Biochemist: The target is a DUF4325 domain-containing protein from Hydrogenothermaceae, possibly just one domain of it: MVVIKVKEIFNQDMLGSRENGLILRQKVEEELSRSSIVVIDFEGIDLTTQGFVDEFIGVLIREKGLDFVREHIKIKNASDFVKLIIQLVISYSKKAA

The starting binder is a nanobody, numbered sequentially along its chain: QVQLQESGGGLVQSGGSLRLSCAASRNSVSLNFMGWYRQAPGNQRELVASILGPSRTAYVDSVKGRFTISRDIAENTVYLQMNSLNPEDTAVYYCKGAYIGIDSFQSYWGKGTQVTVSS

In silico complex, binder last:
Amino acid sequence: MVVIKVKEIFNQDMLGSRENGLILRQKVEEELSRSSIVVIDFEGIDLTTQGFVDEFIGVLIREKGLDFVREHIKIKNASDFVKLIIQLVISYSKKAA
Amino acid sequence: QVQLQESGGGLVQSGGSLRLSCAASRNSVSLNFMGWYRQAPGNQRELVASILGPSRTAYVDSVKGRFTISRDIAENTVYLQMNSLNPEDTAVYYCKGAYIGIDSFQSYWGKGTQVTVSS
């Protein structure tokens, strides 16, 4: 199990852009090559854009499937607002598969 | 450029109440996020309470049940009602406003207002 602290990567309390979403996704993919479970810790992140979340987890769901993401990627310490965006992206990404 | 102005800080005795206000200087910009942050000496700035859109709120656990965030959309103003204050609430309180788009955001900080809670 490995923990990625999002605040340490970006050092910001709000996150946007697909470019930053790609940075996080690439880090997650790298850690998945070494561990069966990656925990993504959103402590200190108050809000994200939909595009950020789509690039980091929406793309993974569409490429690897929801069951893979659910099994290997865990989200912790997300604010209520970050949780809402994640739920939205998961909802439309599983339908597009 | 959006400017945010906090008001309502001051000195209050433990157990007392204060109401903070934060008004945006431009009413043509629709800020869809407003939040209150605080910073005590020697500590990092922390989110205290926030509101997304008209009514979706979140609070840090240490203020739940004591603090209430609300907004007046027509006046482009956000409020923080602080009840049952204790000395640990002493801090500079900052307003943050943001426009959150699908791919990007723009955010703005106020200058801060001092809240001091005496024992």

Where do they meet?

Structural biologist: The target's site combines loop residues Asp13 to Ser17, Asp46, Leu47, Thr49 and Ser79 with helical residues Arg18, Gln50 to Phe52, Asp80, Phe81 and Leu84. The nanobody approaches with all three CDR loops, while its framework Tyr37 and Leu47 meet the target's Asp46. Every structure and outcome here is a computational prediction, with no experimental measurement behind it.

Biochemist: The first candidate is Phe33Val, in the binder's CDR1. What does the phenylalanine touch, and what happens?

Structural biologist: It rests against the target's Met14, Leu47 and Phe81. With valine, predicted binding is far weaker, and the nanobody cannot be placed reliably. Valine is hydrophobic too, but probably too short to span that patch. The starting design remains the parent sequence, the best so far, against which each candidate is judged.

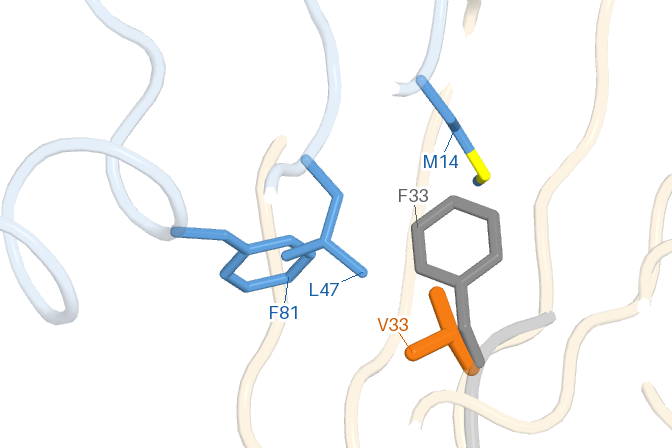
Phe33Val laid onto the parent's pose near target Met14, Leu47 and Phe81, with the old side chain gray, the new one orange and target residues blue. The close-ups each come from a single predicted structure, whose polar contacts are dashed; the description keeps to bonds found in a majority of the models.

Biochemist: What about Ser104Asp, in CDR3?

Structural biologist: The serine only grazes the target's Thr49. This candidate comes out ahead in the prediction and becomes the parent sequence. Aspartate lightly touches target Gly16, Ser17 and Thr49, and a backbone hydrogen bond to Thr49 passes from the binder's Ile102 to its Asp103. The gain may come from how the loop settles, since Asp104 itself makes so little contact.

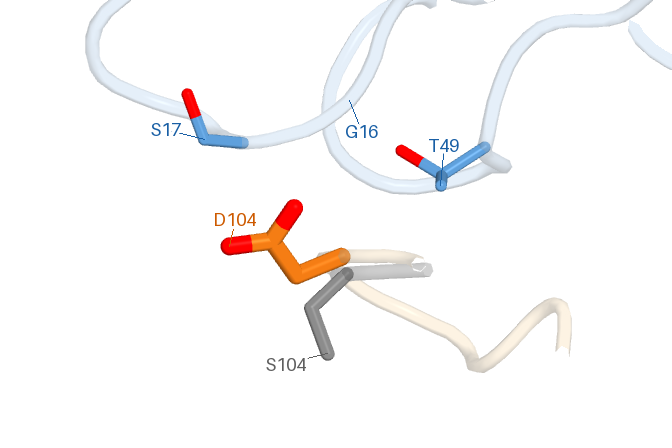
Ser104Asp with target Gly16, Ser17 and Thr49.

Biochemist: And Ile102Asp, in the same loop?

Structural biologist: Ile102 hydrogen-bonds backbone to backbone with the target's Gln50 and Gly51. The modelled interface improves, so Asp102 joins the parent sequence. Those bonds persist, while the neighbouring Asp103 now nestles against target Ser17 and hydrogen-bonds to the backbone of Arg18. A polar side chain may suit this polar stretch better and let the loop sit closer.

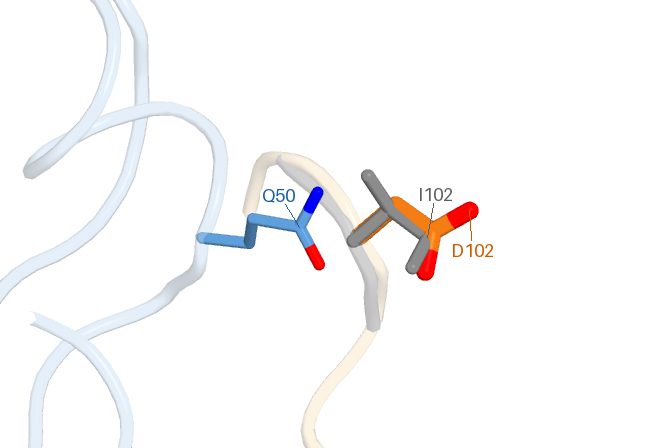
Ile102Asp with target Gln50.

Biochemist: How does Asp103Asn fare?

Structural biologist: The binder's Asp103 lies against target Ser17 and has hydrogen bonds with Ser17, Arg18 and Thr49, all involving backbone atoms. The candidate ranks about the same, and the parent sequence keeps aspartate. Asparagine reproduces every contact, suggesting that shape and hydrogen bonding matter more here than the negative charge.

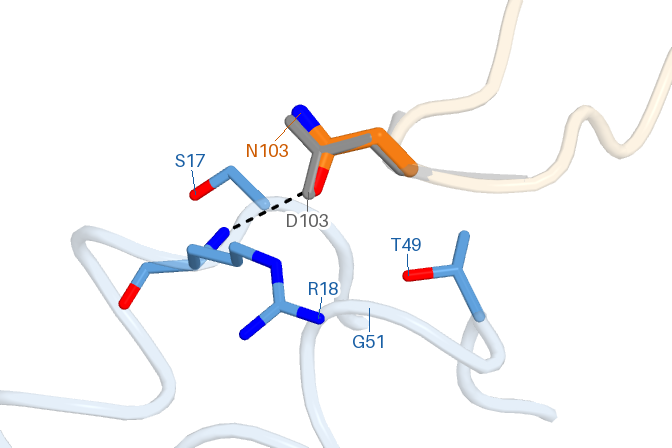
Asp103Asn with target Ser17, Arg18, Thr49 and Gly51.

Biochemist: What does Phe33Val do now that the parent sequence carries Ile102Asp + Ser104Asp?

Structural biologist: The ring still sits against target Met14, Leu47 and Phe81. The candidate ranks far worse and is dropped, again without a dependable binding pose. The changes in CDR3 apparently cannot make up for losing this ring.

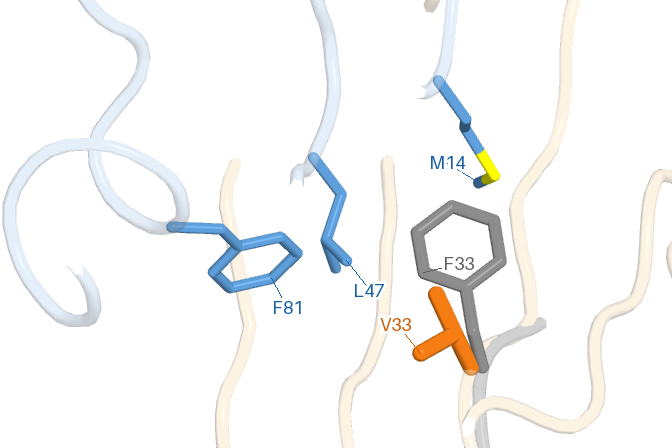
Phe33Val laid onto the parent's pose, with target Met14, Leu47 and Phe81.

Biochemist: Next is Asp104His.

Structural biologist: The aspartate brushes the target's Gly16, Ser17 and Thr49. The mutation is predicted to destabilize the complex severely, so Asp104 stays. Histidine grazes only Thr49, and the binder's Asp103 loses its backbone hydrogen bond to that residue. Serine and aspartate both do better, so the bulkier ring may disturb the loop's fit.

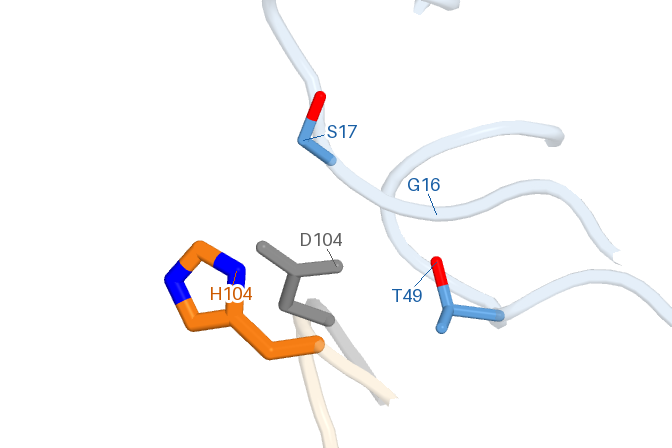
Asp104His with target Gly16, Ser17 and Thr49.

Biochemist: What about Phe33Arg?

Structural biologist: It replaces the ring that meets target Met14, Leu47 and Phe81. The candidate comes out far behind in the prediction and is discarded. No trustworthy pose emerges, so I cannot describe new contacts. Arginine has the reach, but burying its charge among hydrophobic side chains is probably costly.

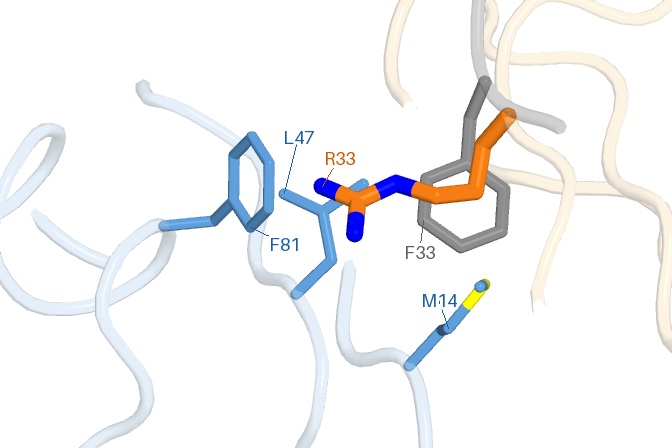
Phe33Arg with target Met14, Leu47 and Phe81.

Biochemist: And Phe105Ala, in CDR3?

Structural biologist: Phe105 lies along the target's Met14, Leu15 and Gly16. Predicted binding is much weaker with alanine, and phenylalanine stays. The nanobody's position becomes uncertain. A methyl group presumably cannot replace the broad face that the ring offers this target loop.

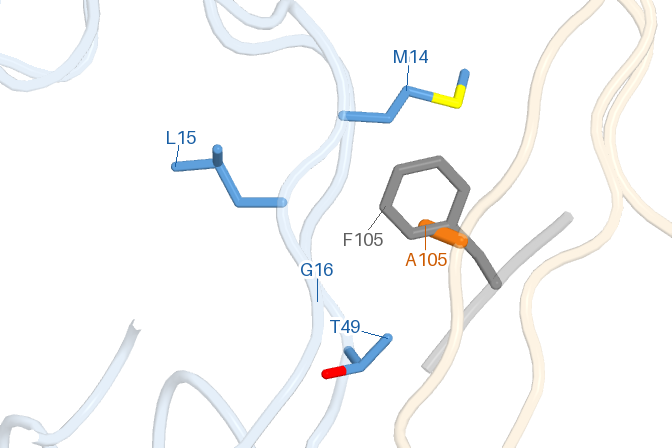
Phe105Ala with target Met14, Leu15, Gly16 and Thr49.

Biochemist: In CDR2, what does Ala58Phe do?

Structural biologist: The alanine touches the target's Phe81. The modelled interface deteriorates sharply, and the parent sequence is unchanged. Phenylalanine contacts target Asp80 as well as Phe81, and the binder's Ile100 reaches target Met14, so added contact alone is no guarantee. The rigid ring may crowd polar groups without offering them hydrogen bonds.

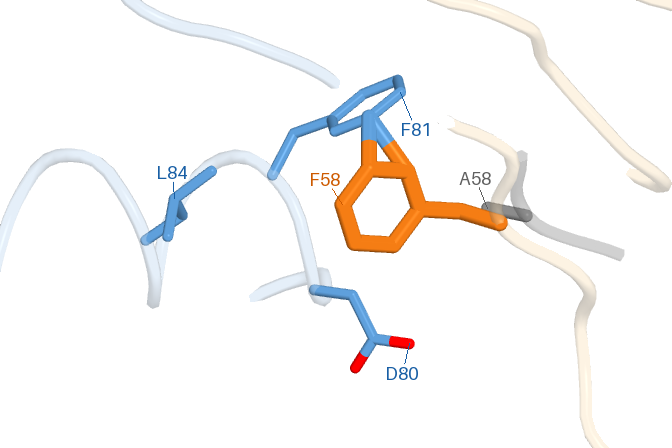
Ala58Phe with target Asp80, Phe81 and Leu84.

Biochemist: How about Leu52Ile, also in CDR2?

Structural biologist: The binder's Leu52 fits against the target's Leu47 and Phe81. The candidate ranks much worse and is set aside, with no reliable placement on the target. Isoleucine has the same size but branches nearer the backbone, so this spot may depend on exact shape, either for contact or for the loop's conformation.

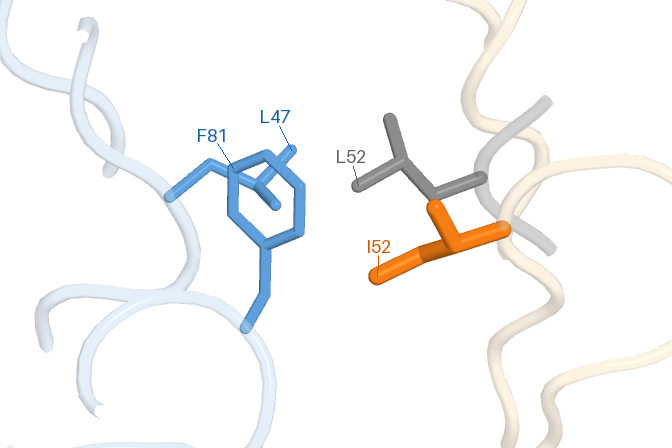
Leu52Ile with target Leu47 and Phe81.

Biochemist: What happens with Ala58Gln?

Structural biologist: Again we start from a methyl group against target Phe81. The mutation is predicted to stabilize the complex, and it enters the parent sequence. Glutamine keeps the Phe81 contact and hydrogen-bonds to the target's Ser79 and to the backbone of Asp46, Asp80 and Phe81. The binder's Ile100 also reaches target Met14, but it does that with Phe58 too. The likelier explanation is the flexible amide, which satisfies polar groups that neither alanine nor phenylalanine can.

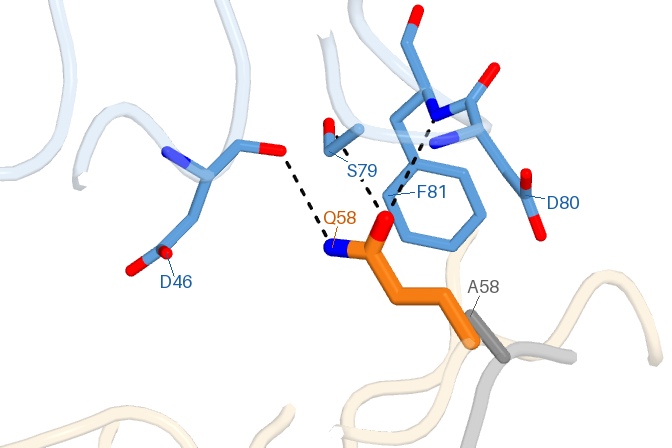
Ala58Gln with target Asp46, Ser79, Asp80 and Phe81.

Biochemist: Back in CDR3, what about Ala98Tyr?

Structural biologist: In the current parent sequence, Ala98 just skims the target's Met14. Predicted binding is far weaker, so alanine is retained. The model finds no convincing arrangement for the pair. Light contact need not mean spare room, and tyrosine may collide with the target or with neighbouring binder residues.

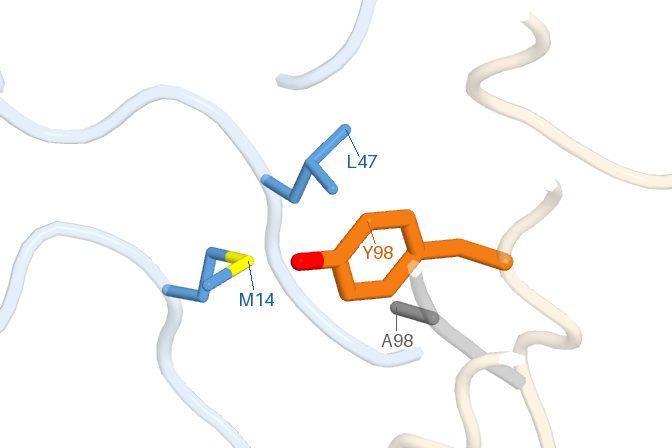
Ala98Tyr with target Met14 and Leu47.

Biochemist: And Phe33Tyr?

Structural biologist: The phenylalanine covers target Met14, Leu47 and Phe81. This candidate ranks better and takes over as the parent sequence. Tyrosine keeps the same partners, and the binder's Gln58 now also leans against target Asp80. Retaining the ring probably preserves the fit, but the hydroxyl shows no hydrogen bond to the target, so the contacts do not fully explain the gain.

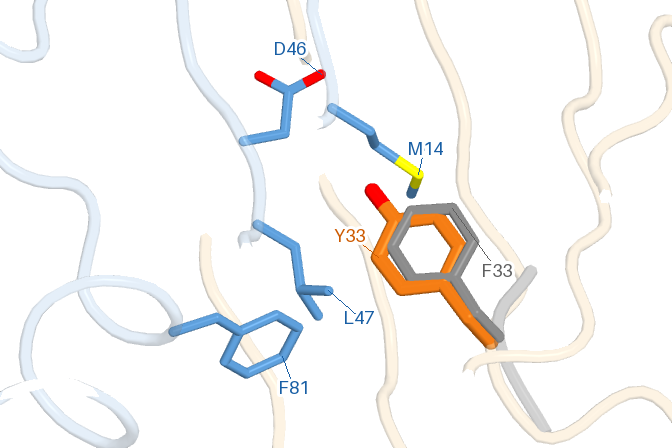
Phe33Tyr with target Met14, Asp46, Leu47 and Phe81.

Biochemist: What does Arg56Leu do in CDR2?

Structural biologist: Arg56 lies against the target's Phe81 and Leu84. The prediction is essentially unchanged, and arginine stays. Leucine keeps the Phe81 contact but loses Leu84. That suggests neither the positive charge nor the touch on Leu84 is essential.

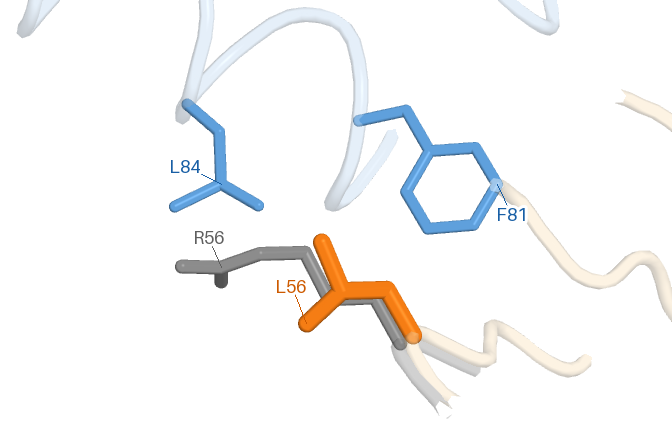
Arg56Leu with target Phe81 and Leu84.

Biochemist: How does Tyr33Trp compare?

Structural biologist: The tyrosine sits against target Met14, Leu47 and Phe81. Tryptophan comes out behind in the prediction and is not kept. It touches the same residues, and the binder's Phe105 gains contact with target Thr49. However, the binder's Leu52 loses target Leu47, and Gln58 loses its hydrogen bonds to target Ser79 and the Asp46 backbone. The larger ring seems to push CDR2 out of place.

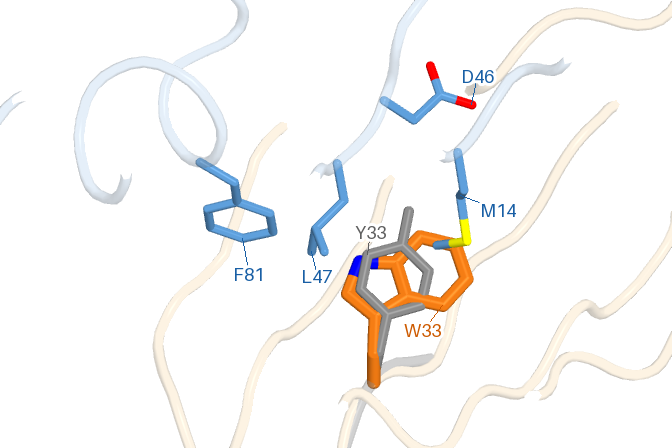
Tyr33Trp with target Met14, Asp46, Leu47 and Phe81.

Biochemist: What about Phe105Leu?

Structural biologist: The ring runs along target Met14, Leu15 and Gly16. The modelled interface deteriorates greatly, so Phe105 remains. Leucine touches Met14 and Thr49 but leaves Leu15 and Gly16. The binder's Asp103 also loses its backbone hydrogen bond to target Thr49, and Arg56 parts from target Phe81. Together with the alanine result, this suggests that the site needs the ring's size and flatness as well as its hydrophobicity.

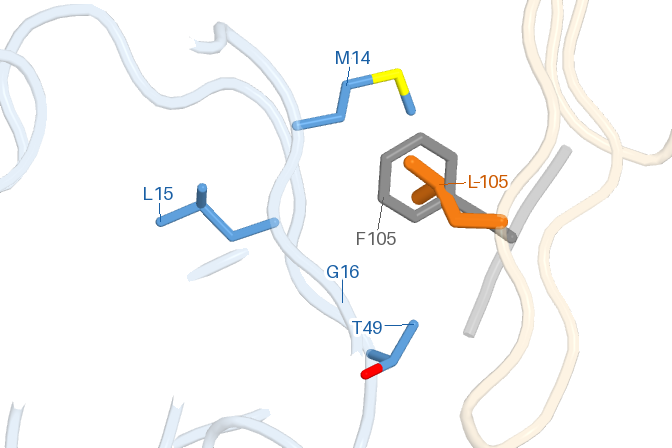
Phe105Leu with target Met14, Leu15, Gly16 and Thr49.

Biochemist: And Ile51Tyr, in CDR2?

Structural biologist: Ile51 has only a glancing contact with the target's Phe81. Predicted binding is weaker, and isoleucine stays. Tyrosine is just as remote from the target, yet contacts shift elsewhere. The binder's Tyr33 meets and hydrogen-bonds to target Asp46, and Tyr37 reaches target Asp13. Meanwhile, Tyr33 and Arg56 lose target Phe81, and Ala98 loses target Met14. The added bulk may reshape the binding face indirectly, at the expense of hydrophobic contact.

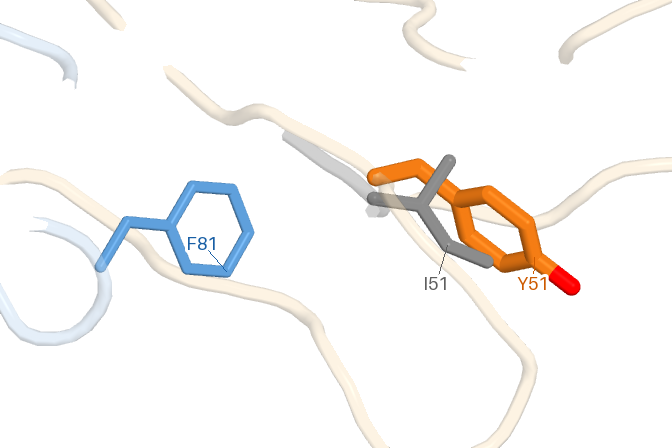
Ile51Tyr with target Phe81.

Biochemist: Which design is best overall?

Structural biologist: The one carrying Phe33Tyr + Ala58Gln + Ile102Asp + Ser104Asp. It ranks far better than the starting design, and its interface is predicted with confidence.

Its sequence is: QVQLQESGGGLVQSGGSLRLSCAASRNSVSLNYMGWYRQAPGNQRELVASILGPSRTQYVDSVKGRFTISRDIAENTVYLQMNSLNPEDTAVYYCKGAYIGDDDFQSYWGKGTQVTVSS

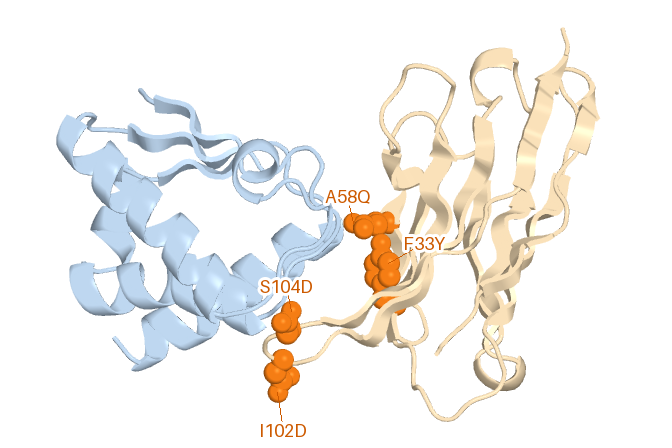
The whole final complex, with the target pale blue, the binder pale orange and the side chains that differ from the start as orange spheres.

Biochemist: So what does this target want from a binder?

Structural biologist: The predictions favor closely fitted hydrophobic side chains over the target's Met14, Leu47 and Phe81. On the binder, that means a single aromatic ring at 33, preferably tyrosine, with leucine at 52 and phenylalanine at 105 along the target's Met14 to Gly16 loop.

Around that core they favor polar residues. Glutamine at binder position 58 bonds to target Ser79 and nearby backbone. Aspartates at 102 and 104 appear to help CDR3 sit against target Ser17, Arg18 and Thr49 to Gly51. Position 103 accepts aspartate or asparagine, and 56 accepts arginine or leucine. The binder's Lys96 forms a salt bridge with target Asp13, and its Tyr37 hydrogen-bonds to target Asp46, though neither is tested by mutation.

The predictions argue against valine, arginine or tryptophan at 33, smaller side chains at 105, and even isoleucine at 52. They also disfavor the bulky rings tried at 51, 58, 98 and 104, where a lightly touching residue can make the space look more open than it seems to be.